Target, a thioredoxin-like protein from Lachnospiraceae: MQVTLIVLFAHWCPKCNMMMPVVDEIEEVYKEQLEVVRIDIEKETEIAKDYSIQIVPTFVIMKQGNEVMRMAGIIGEEILKKRIETVIGK

Starting nanobody, numbered sequentially along its chain: QVQLVESGGGLVQAGGSLRLSCAVSGRTDSMLGMGWFRQAPGKEREFVATIRLLGPKILYADSVKGRFTISRDTAKNMVFLQMNSLKIEDTALYYCAVRYIEGPSGGESRVLETYWGQGTQVTVSS

Predicted complex (target, then binder):
């Protein structure tokens, strides 16, 4: 099954900067089961407005074209990994 | 490689109904939305209906609300447009579109890309 982690961020956002190393680790660990997509909301301004993104960082887990989970702000690495594993079926 | 194949267009009397279909092949990951647009002769392409997949929502142009219904079949990767109470002004070339997140790997942001079908003609006669 195809699973995507979408990370919406802004370069001015300190919390986003704190979370990027966690995202990088997750991308490497789950690279065969998970696609990671980083969206700069300053470059993609219509996404923030059209998709109701008000807080960065926002993490969205998509499975087969459906949003199955959404989280925002600072998320612990183990919590984020566990939620990803639940969606990919580990 | 993403490919879109529309079908279901044709000639129909005013007040009639028609159902458009669009089969999407290739990738299913990173898809953000599916929708229908139309272009009448001498006019700009205009929005008809969309299903947003991120923060999911169905949206319609005011001109078609209550008459048209968009739906999808996730298993078959298809999107449909049921068109009821058709009017002469609905005559247009109807395009299926899908939106994906695309871009370089390695920590850079991705961008929205839209893929379009070739279009299917809908002609409404009096």
């Amino acid at each position: 099954m195809q699973v995507t982690l979408i990370v919406l961020f802004a370069h001015w956002c300190p919390k986003c900067n704190m979370m990027m190393p966690v995202v990088d680790e997750i991308e490497e660990v789950y690279k065969e089961q998970l696609e990671v997509v980083r969206i700069d909301i300053e470059k993609e301004t219509e996404i923030a407005k059209d998709y109701s993104i008000q807080i960065v960082p926002t993490f969205v887990i998509m499975k087969q074209g459906n949003e199955v989970m959404r989280m925002a702000g600072i998320i612990g690495e183990e919590i984020l990994k566990k939620r990803i594993e639940t969606v990919i079926g580990k | 490689q993403v490919q879109l194949v529309e079908s279901g267009g044709g000639l129909v009397q005013a007040g009639g109904s028609l159902r458009l279909s669009c089969a999407v092949s290739g990738r299913t990951d990173s898809m953000l939305g599916m929708g229908w647009f139309r272009q009448a002769p001498g006019k700009e392409r205009e929005f008809v209906a969309t299903i947003r997949l991120l923060g999911p929502k169905i949206l319609y142009a005011d001109s078609v609300k209550g008459r048209f219904t968009i739906s999808r079949d996730t298993a078959k990767n298809m999107v449909f447009l049921q068109m009821n109470s058709l009017k002469i002004e609905d005559t247009a070339l109807y395009y299926c579109a899908v939106r994906y997140i695309e871009g370089p790997s390695g920590g850079e942001s991705r961008v929205l890309e839209t893929y379009w079908g070739q279009g299917t003609q809908v002609t409404v006669s009096s």

Every structure here is predicted, and every verdict on binding comes from scoring those predicted interfaces, not from measurement.

## Trial 1

Problem: The starting nanobody, our first template, has no reliable modelled position on the target. How does it respond to G55R/E102M, in CDR2 and CDR3?

Solution: The variant scores below the template. It has no dependable pose either, so there are no contacts to explain the drop.

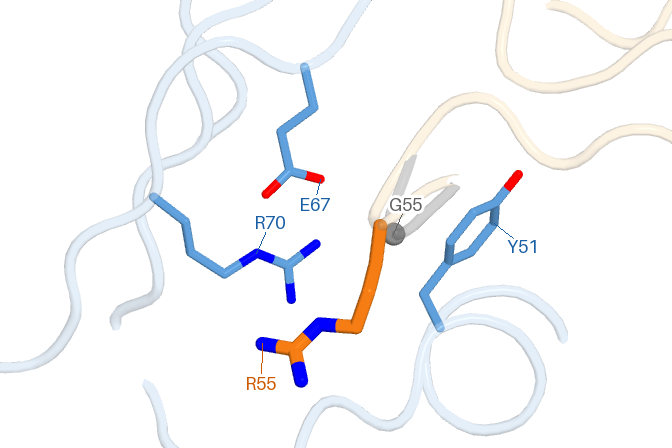
Binder substitution G55R near target Y51, E67 and R70, with old side chains gray, new ones orange and target residues blue. Each close-up shows one of several predicted models, with close polar atoms joined by dashes; a bond that most other predictions lack is treated as absent in the text.

## Trial 2

Problem: R52V/G55R moves an arginine along CDR2, between two positions with no established contacts. Where does this rank?

Solution: It ranks worse, and its placement stays uncertain. Both variants containing G55R have lost ground, but neither tests it alone.

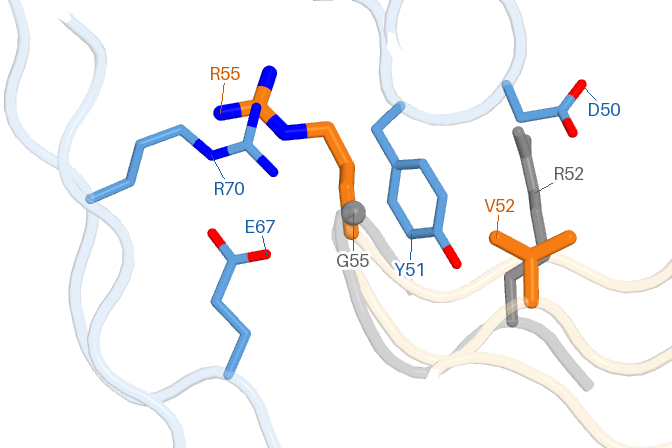
Binder substitutions R52V/G55R near target D50, Y51, E67 and R70.

## Trial 3

Problem: T28L/S30F replaces two small polar CDR1 residues, neither with a known partner, with larger hydrophobic ones. What follows?

Solution: The pair scores far above the template and takes its place. A credible pose appears, with binder L28 against target Q64 and binder F30 on target strand residues E35 and V37. The added nonpolar surface probably helps anchor CDR1, though this trial cannot divide the credit.

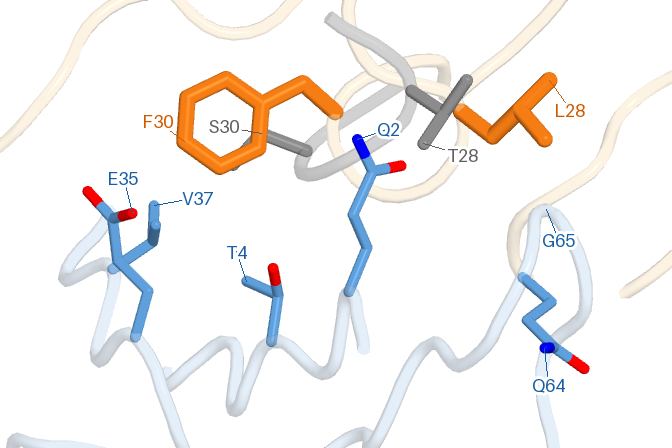
Binder substitutions T28L/S30F near target Q2, T4, E35, V37, Q64 and G65.

## Trial 4

Problem: Binder L32, in CDR1, rests against Y51 on a target helix. What does L32R do?

Solution: It ranks far worse, and the model can no longer place the nanobody reliably. Leucine suits the face of an aromatic ring, whereas arginine probably brings a charge into a spot too enclosed to accommodate it.

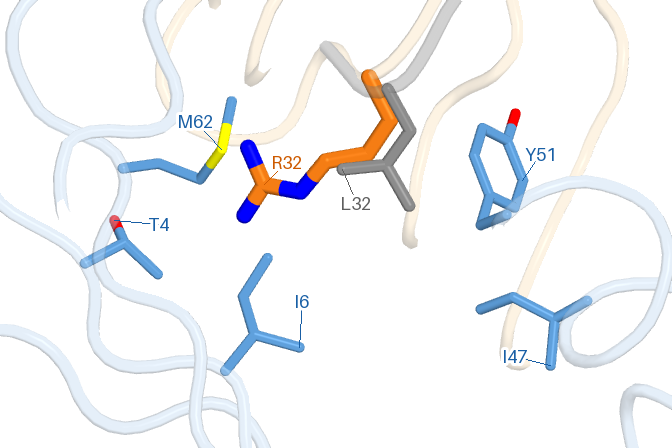
Binder substitution L32R, overlaid on the template's pose, with target T4, I6, I47, Y51 and M62.

## Trial 5

Problem: Binder L28 touches target Q64. Binder R52, in CDR2, lies against target D50 and Y51, forming both a salt bridge and a backbone hydrogen bond with D50. How does L28T/R52N compare?

Solution: The variant falls far below the template, with no trustworthy pose. Threonine offers less nonpolar surface, and asparagine lacks arginine's reach and charge. Either loss could be responsible.

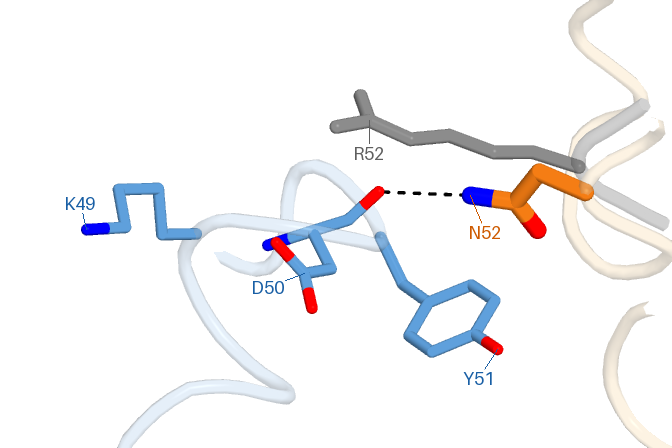
Binder substitution R52N near target K49, D50 and Y51.

## Trial 6

Problem: In CDR3, binder I101 sits on target I6 and V37, while binder L112 contacts target E44 and I47 and hydrogen-bonds to E44 through its backbone. What comes of I101E/L112N?

Solution: The ranking is far worse, and the pose becomes uncertain. Both substitutions put polar groups where hydrocarbon met hydrocarbon. Burying a glutamate beside target I6 and V37 looks especially costly, although it is not tested separately.

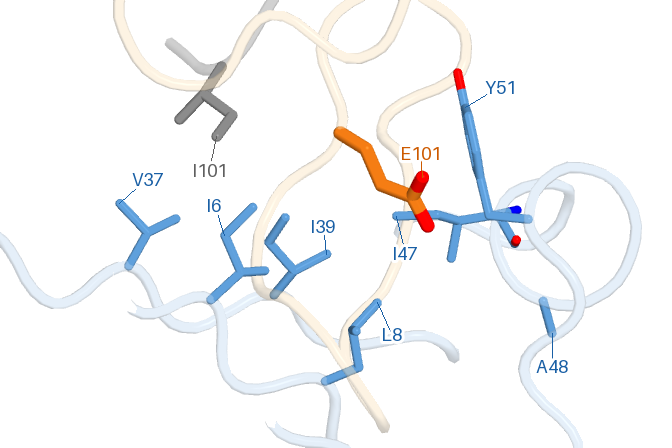
Binder substitution I101E, overlaid on the template's pose, with target I6, V37, I39, I47 and Y51.

## Trial 7

Problem: Binder L32 contacts target Y51, and binder L54, in CDR2, contacts target Y51 and V60. How does L32Y/L54I fare?

Solution: It scores below the template. Binder Y32 now meets target I47 and hydrogen-bonds to D50, while binder I54 lies on target I6, V60 and M62. Both have left target Y51, as has binder R52. Binder D29 gains hydrogen bonds to the backbone of target Q64 and G65, but these apparently do not make up for the lost packing around the tyrosine.

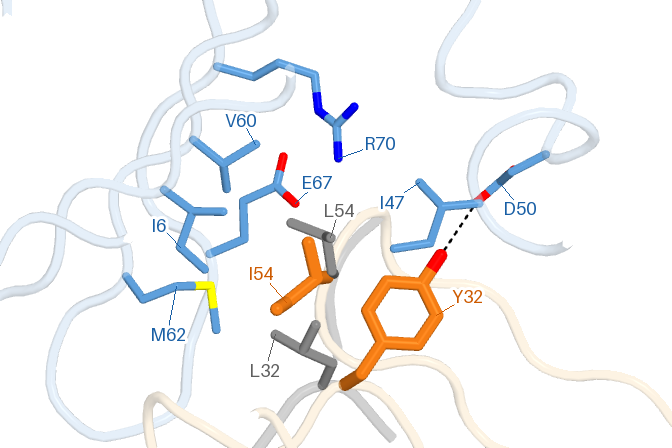
Binder substitutions L32Y/L54I near target I6, I47, D50, V60 and M62.

## Trial 8

Problem: Binder P104, in CDR3, has no consistent contact with the target. What is the effect of P104R?

Solution: The two rank about level, and the template stays. Arginine finds no lasting partner either, which suggests that this position lies outside the interface.

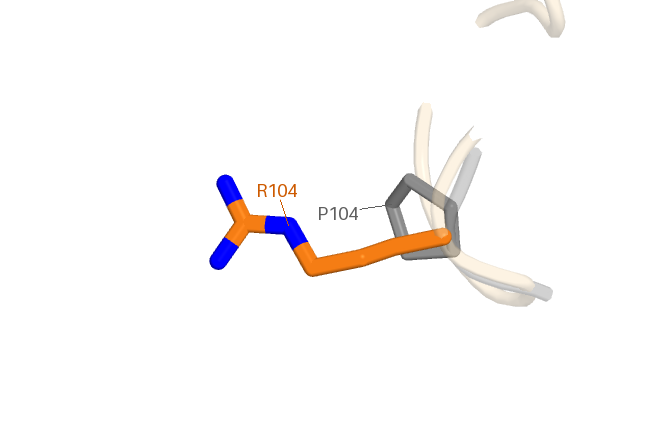
Binder substitution P104R, with no target residue close enough to draw.

## Trial 9

Problem: Binder R99, in CDR3, forms a salt bridge with E44 in a target loop. Where does R99Y land?

Solution: It lands far below the template, without a dependable pose. Tyrosine can donate a hydrogen bond but has no positive charge to pair with glutamate. Since this is the only substitution, R99 evidently matters, most likely for its salt bridge.

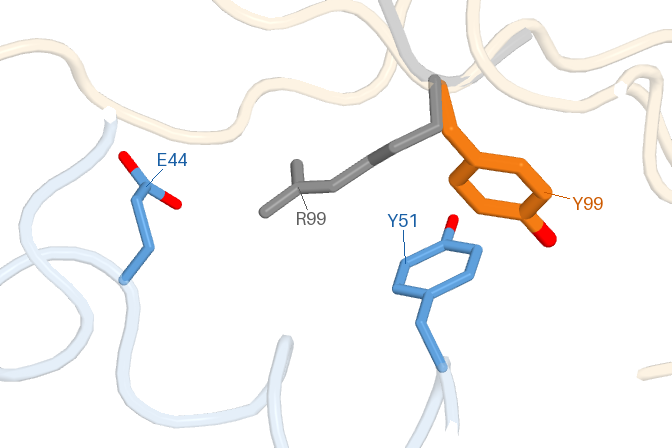
Binder substitution R99Y, overlaid on the template's pose, with target E44 and Y51.

## Trial 10

Problem: Binder L53, in CDR2, only grazes target M62, G65 and E67. What happens with L53F?

Solution: The variant ranks better and becomes the template. Phenylalanine brushes the same residues just as lightly. Binder framework residue R72 trades a hydrogen bond to target N66 for packing on G65, but these small shifts do not clearly explain the gain.

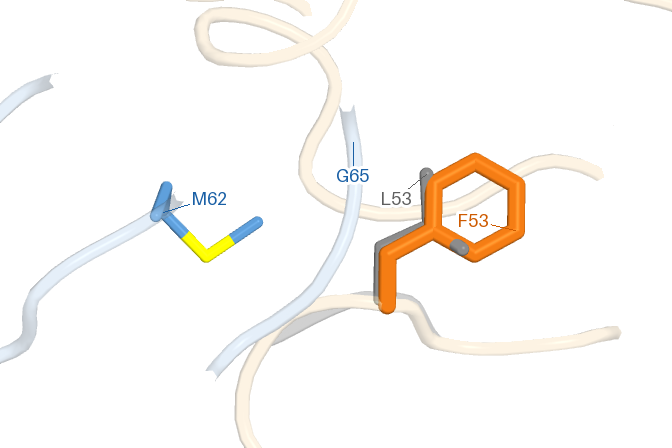
Binder substitution L53F near target M62 and G65.

## Trial 11

Problem: Binder R27 in CDR1 and R110 in CDR3 both form salt bridges with target E35. R110 also lies on target V37 and pairs backbone to backbone with R38. How does R27H/R110H rank?

Solution: It scores above the template and is carried forward, despite losing both salt bridges. Binder H27 only skims target T4. Binder H110 keeps the V37 contact and backbone pairing, and adds another hydrogen bond to the backbone of target R38. Binder D29 also gains hydrogen bonds to the backbone of target Q64 and G65. These bonds may outweigh the lost charge pairs, though neither histidine can be credited alone.

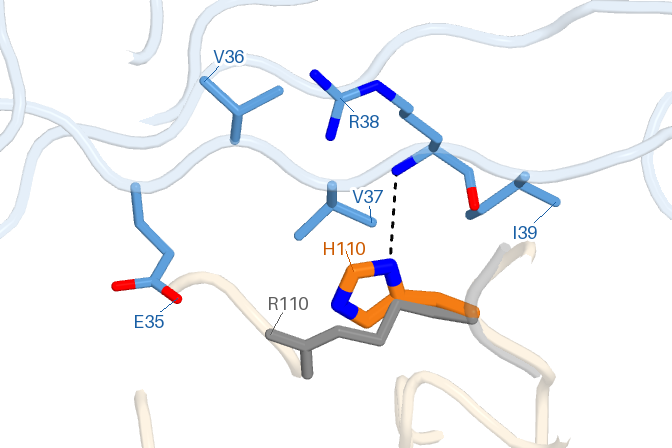
Binder substitution R110H near target E35, V36, V37, R38 and I39.

## Trial 12

Problem: Binder H110 rests on target V37 and hydrogen-bonds to the backbone of R38. What does H110Q change?

Solution: The design ranks far worse. Glutamine retains the V37 contact and backbone pairing but lacks the additional hydrogen bond. Histidine's rigid ring may fit this strand edge better. Still, arginine also lacked that bond in earlier templates, so the contacts do not fully account for so large a drop.

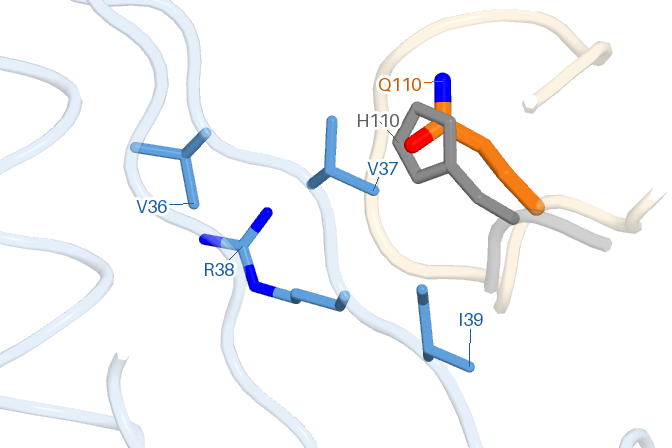
Binder substitution H110Q near target V36, V37, R38 and I39.

## Trial 13

Problem: Binder R52 now touches target Y51 and hydrogen-bonds to target S52 and the D50 backbone. Binder V111, in CDR3, makes only glancing contact with target E44. What is the result of R52K/V111K?

Solution: The variant scores on a par with the template, which is kept. Binder K52 preserves the D50 and Y51 contacts but not the bond to target S52, and binder K111 remains peripheral. A long, positive side chain seems sufficient at binder position 52.

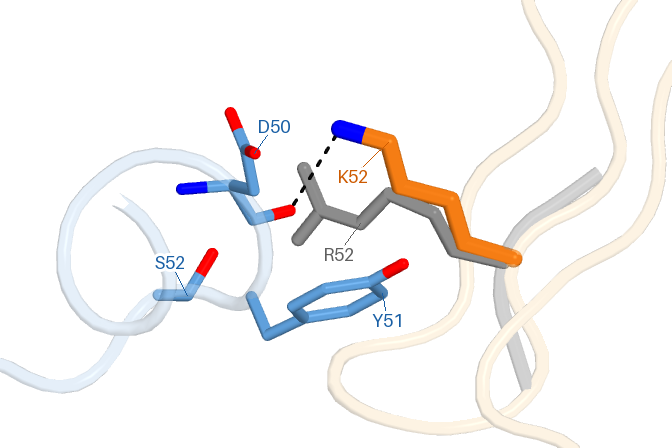
Binder substitution R52K near target D50, Y51 and S52.

## Trial 14

Problem: Binder L28 leans on target Q64. Binder D29 hydrogen-bonds to the target T4 side chain and the backbones of T4, Q64 and G65, and also touches M62 and K63. How does L28D/D29I perform?

Solution: It scores far below the template. Neither new residue holds a contact, binder F30 shifts from target V37 toward T4, I6 and M62, and the binder R99 salt bridge disappears. Isoleucine cannot reproduce aspartate's side-chain hydrogen bonds, and an aspartate one position earlier apparently cannot stand in.

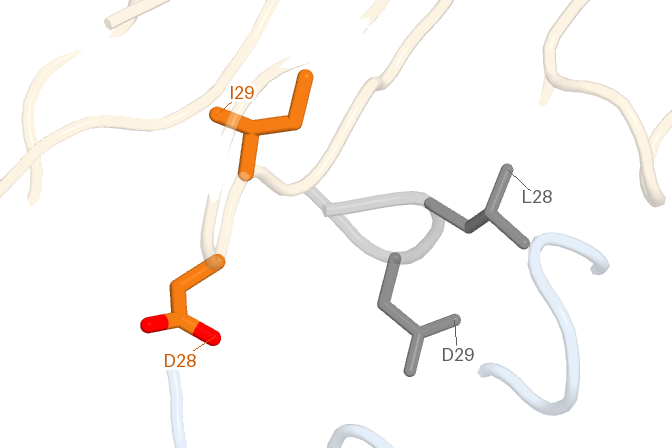
Binder substitutions L28D/D29I, with the old binder overlaid on the new pose and no target residue close enough to draw.

## Trial 15

Problem: Binder F53 lightly touches target M62, G65 and E67, and the backbone of binder G55 hydrogen-bonds to target E67. Where does F53L/G55S rank?

Solution: It ranks about the same, so the template stands. Leucine makes the same faint contacts. Binder S55 keeps the E67 bond and adds hydrogen bonds to target R70 and the Y51 backbone. Since phenylalanine outranked leucine in trial 10, serine may be offsetting the reversal.

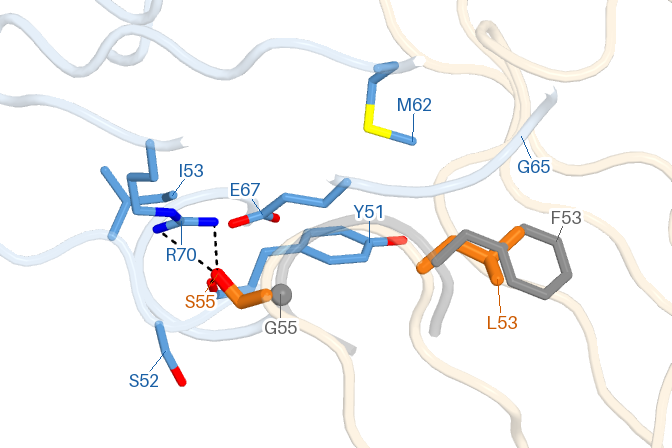
Binder substitutions F53L/G55S near target Y51, M62, G65, E67 and R70.

## Trial 16

Problem: Binder F30 covers target E35 and V37. What does F30S, a return to the starting residue, do?

Solution: The variant ranks worse. Serine makes no stable contact, probably because it is too small to cover the strand. This isolates a contribution from the phenylalanine, although the pose survives without it.

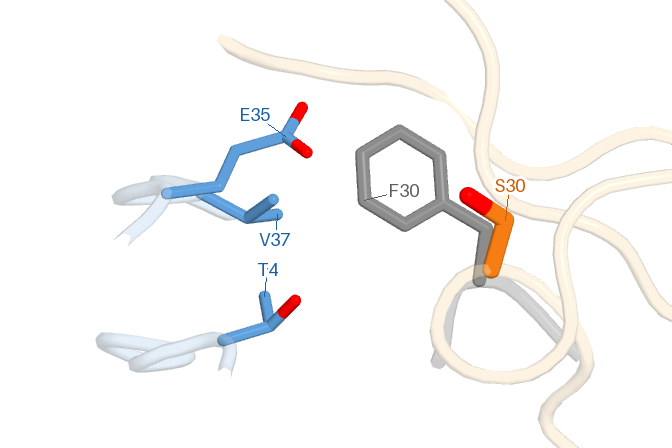
Binder substitution F30S near target T4, E35 and V37.

## Trial 17

Problem: Binder P56, in CDR2, sits against target E67, and binder L112 against target E44 and I47. How does P56D/L112Q compare?

Solution: It scores far below the template and cannot be placed with confidence. Aspartate would bring a negative charge next to target E67, and glutamine a polar group next to I47. Both variants with a polar residue at binder position 112 have fared badly, but each carries a second suspect.

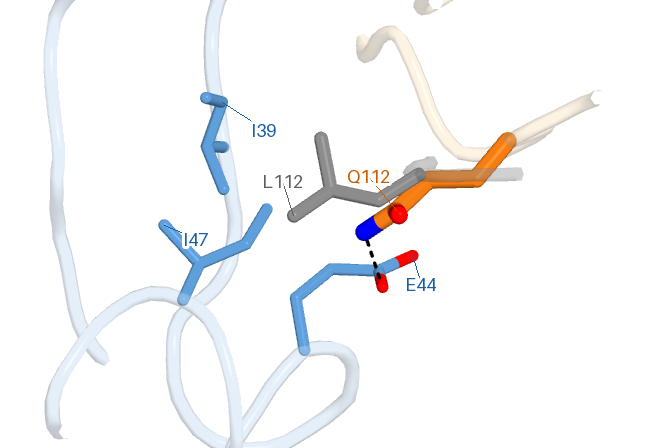
Binder substitution L112Q near target I39, E44 and I47.

## Trial 18

Problem: Binder L54 nestles against target Y51 and V60. What is the outcome of L54R?

Solution: It ranks far worse, leaving no reliable pose. A long, charged side chain probably fits poorly in this nonpolar site, much as it did at binder position 32.

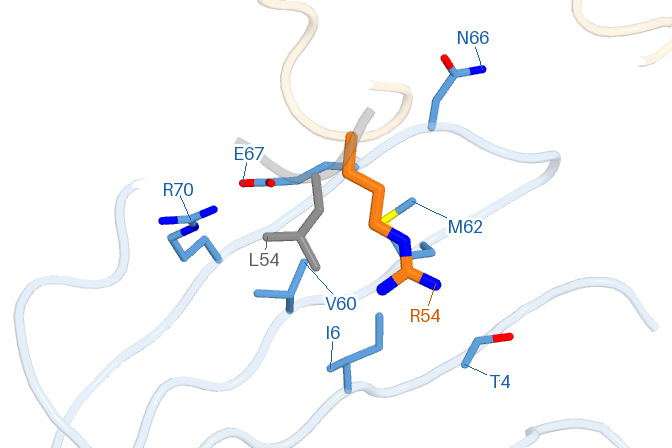
Binder substitution L54R, overlaid on the template's pose, with target I6, V60, M62, E67 and R70.

## Trial 19

Problem: Binder L54 contacts target Y51 and V60, while binder H110 engages target V37 and R38. What does L54I/H110A bring?

Solution: The pair scores far below the template. Binder I54 keeps both contacts and adds target M62, whereas binder A110 retains only the backbone pairing. Given trial 12, losing histidine is the likelier cause, but L54I also appeared in a lower-ranked variant in trial 7 and may contribute.

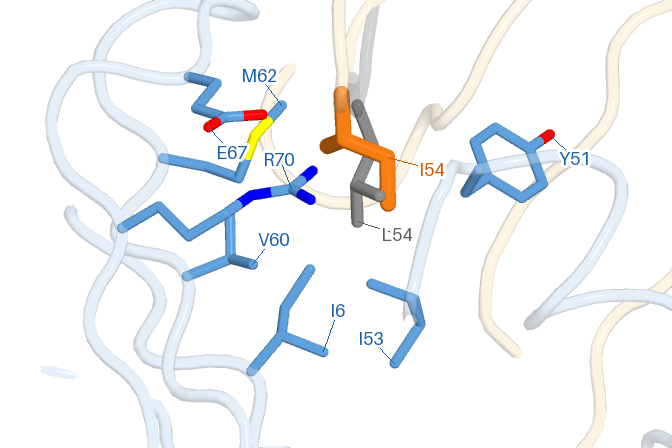
Binder substitution L54I near target I6, Y51, V60, M62, E67 and R70.

## What the target wants

The best design is the template from trial 11, carrying R27H/T28L/S30F/L53F/R110H. It ranks far better than the start and has a confidently predicted interface.

Its sequence: QVQLVESGGGLVQAGGSLRLSCAVSGHLDFMLGMGWFRQAPGKEREFVATIRFLGPKILYADSVKGRFTISRDTAKNMVFLQMNSLKIEDTALYYCAVRYIEGPSGGESHVLETYWGQGTQVTVSS

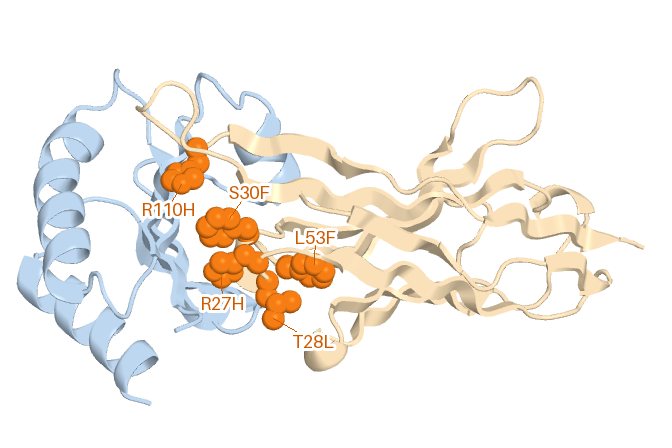
The whole final complex, with the target pale blue, the binder pale orange and side chains that differ from the start as orange spheres.

The predictions favor hydrophobic coverage of the target's strands and adjoining helix. Binder F30 covers target E35 and V37, while leucines at binder positions 32 and 54 meet target Y51. Paired trials also support binder L28 on target Q64, binder I101 on target I6, V37 and I39, and binder L112 on target I47. Phenylalanine is modestly preferred at binder position 53, for unclear reasons.

Around this packing, they favor specific polar partners: binder R99 for target E44, binder H110 along the target R38 backbone, binder D29 between target T4 and the Q64–G65 loop, and arginine or lysine at binder position 52 beside target D50. Salt bridges to target E35 appear dispensable, and binder positions 104 and 111 tolerate the positive residues tried.

The predictions argue against arginine at binder position 32 or 54 and against giving up binder R99 or H110. Less directly, they disfavor polar residues at binder positions 101 and 112, an acid facing target E67, and moving the CDR1 aspartate.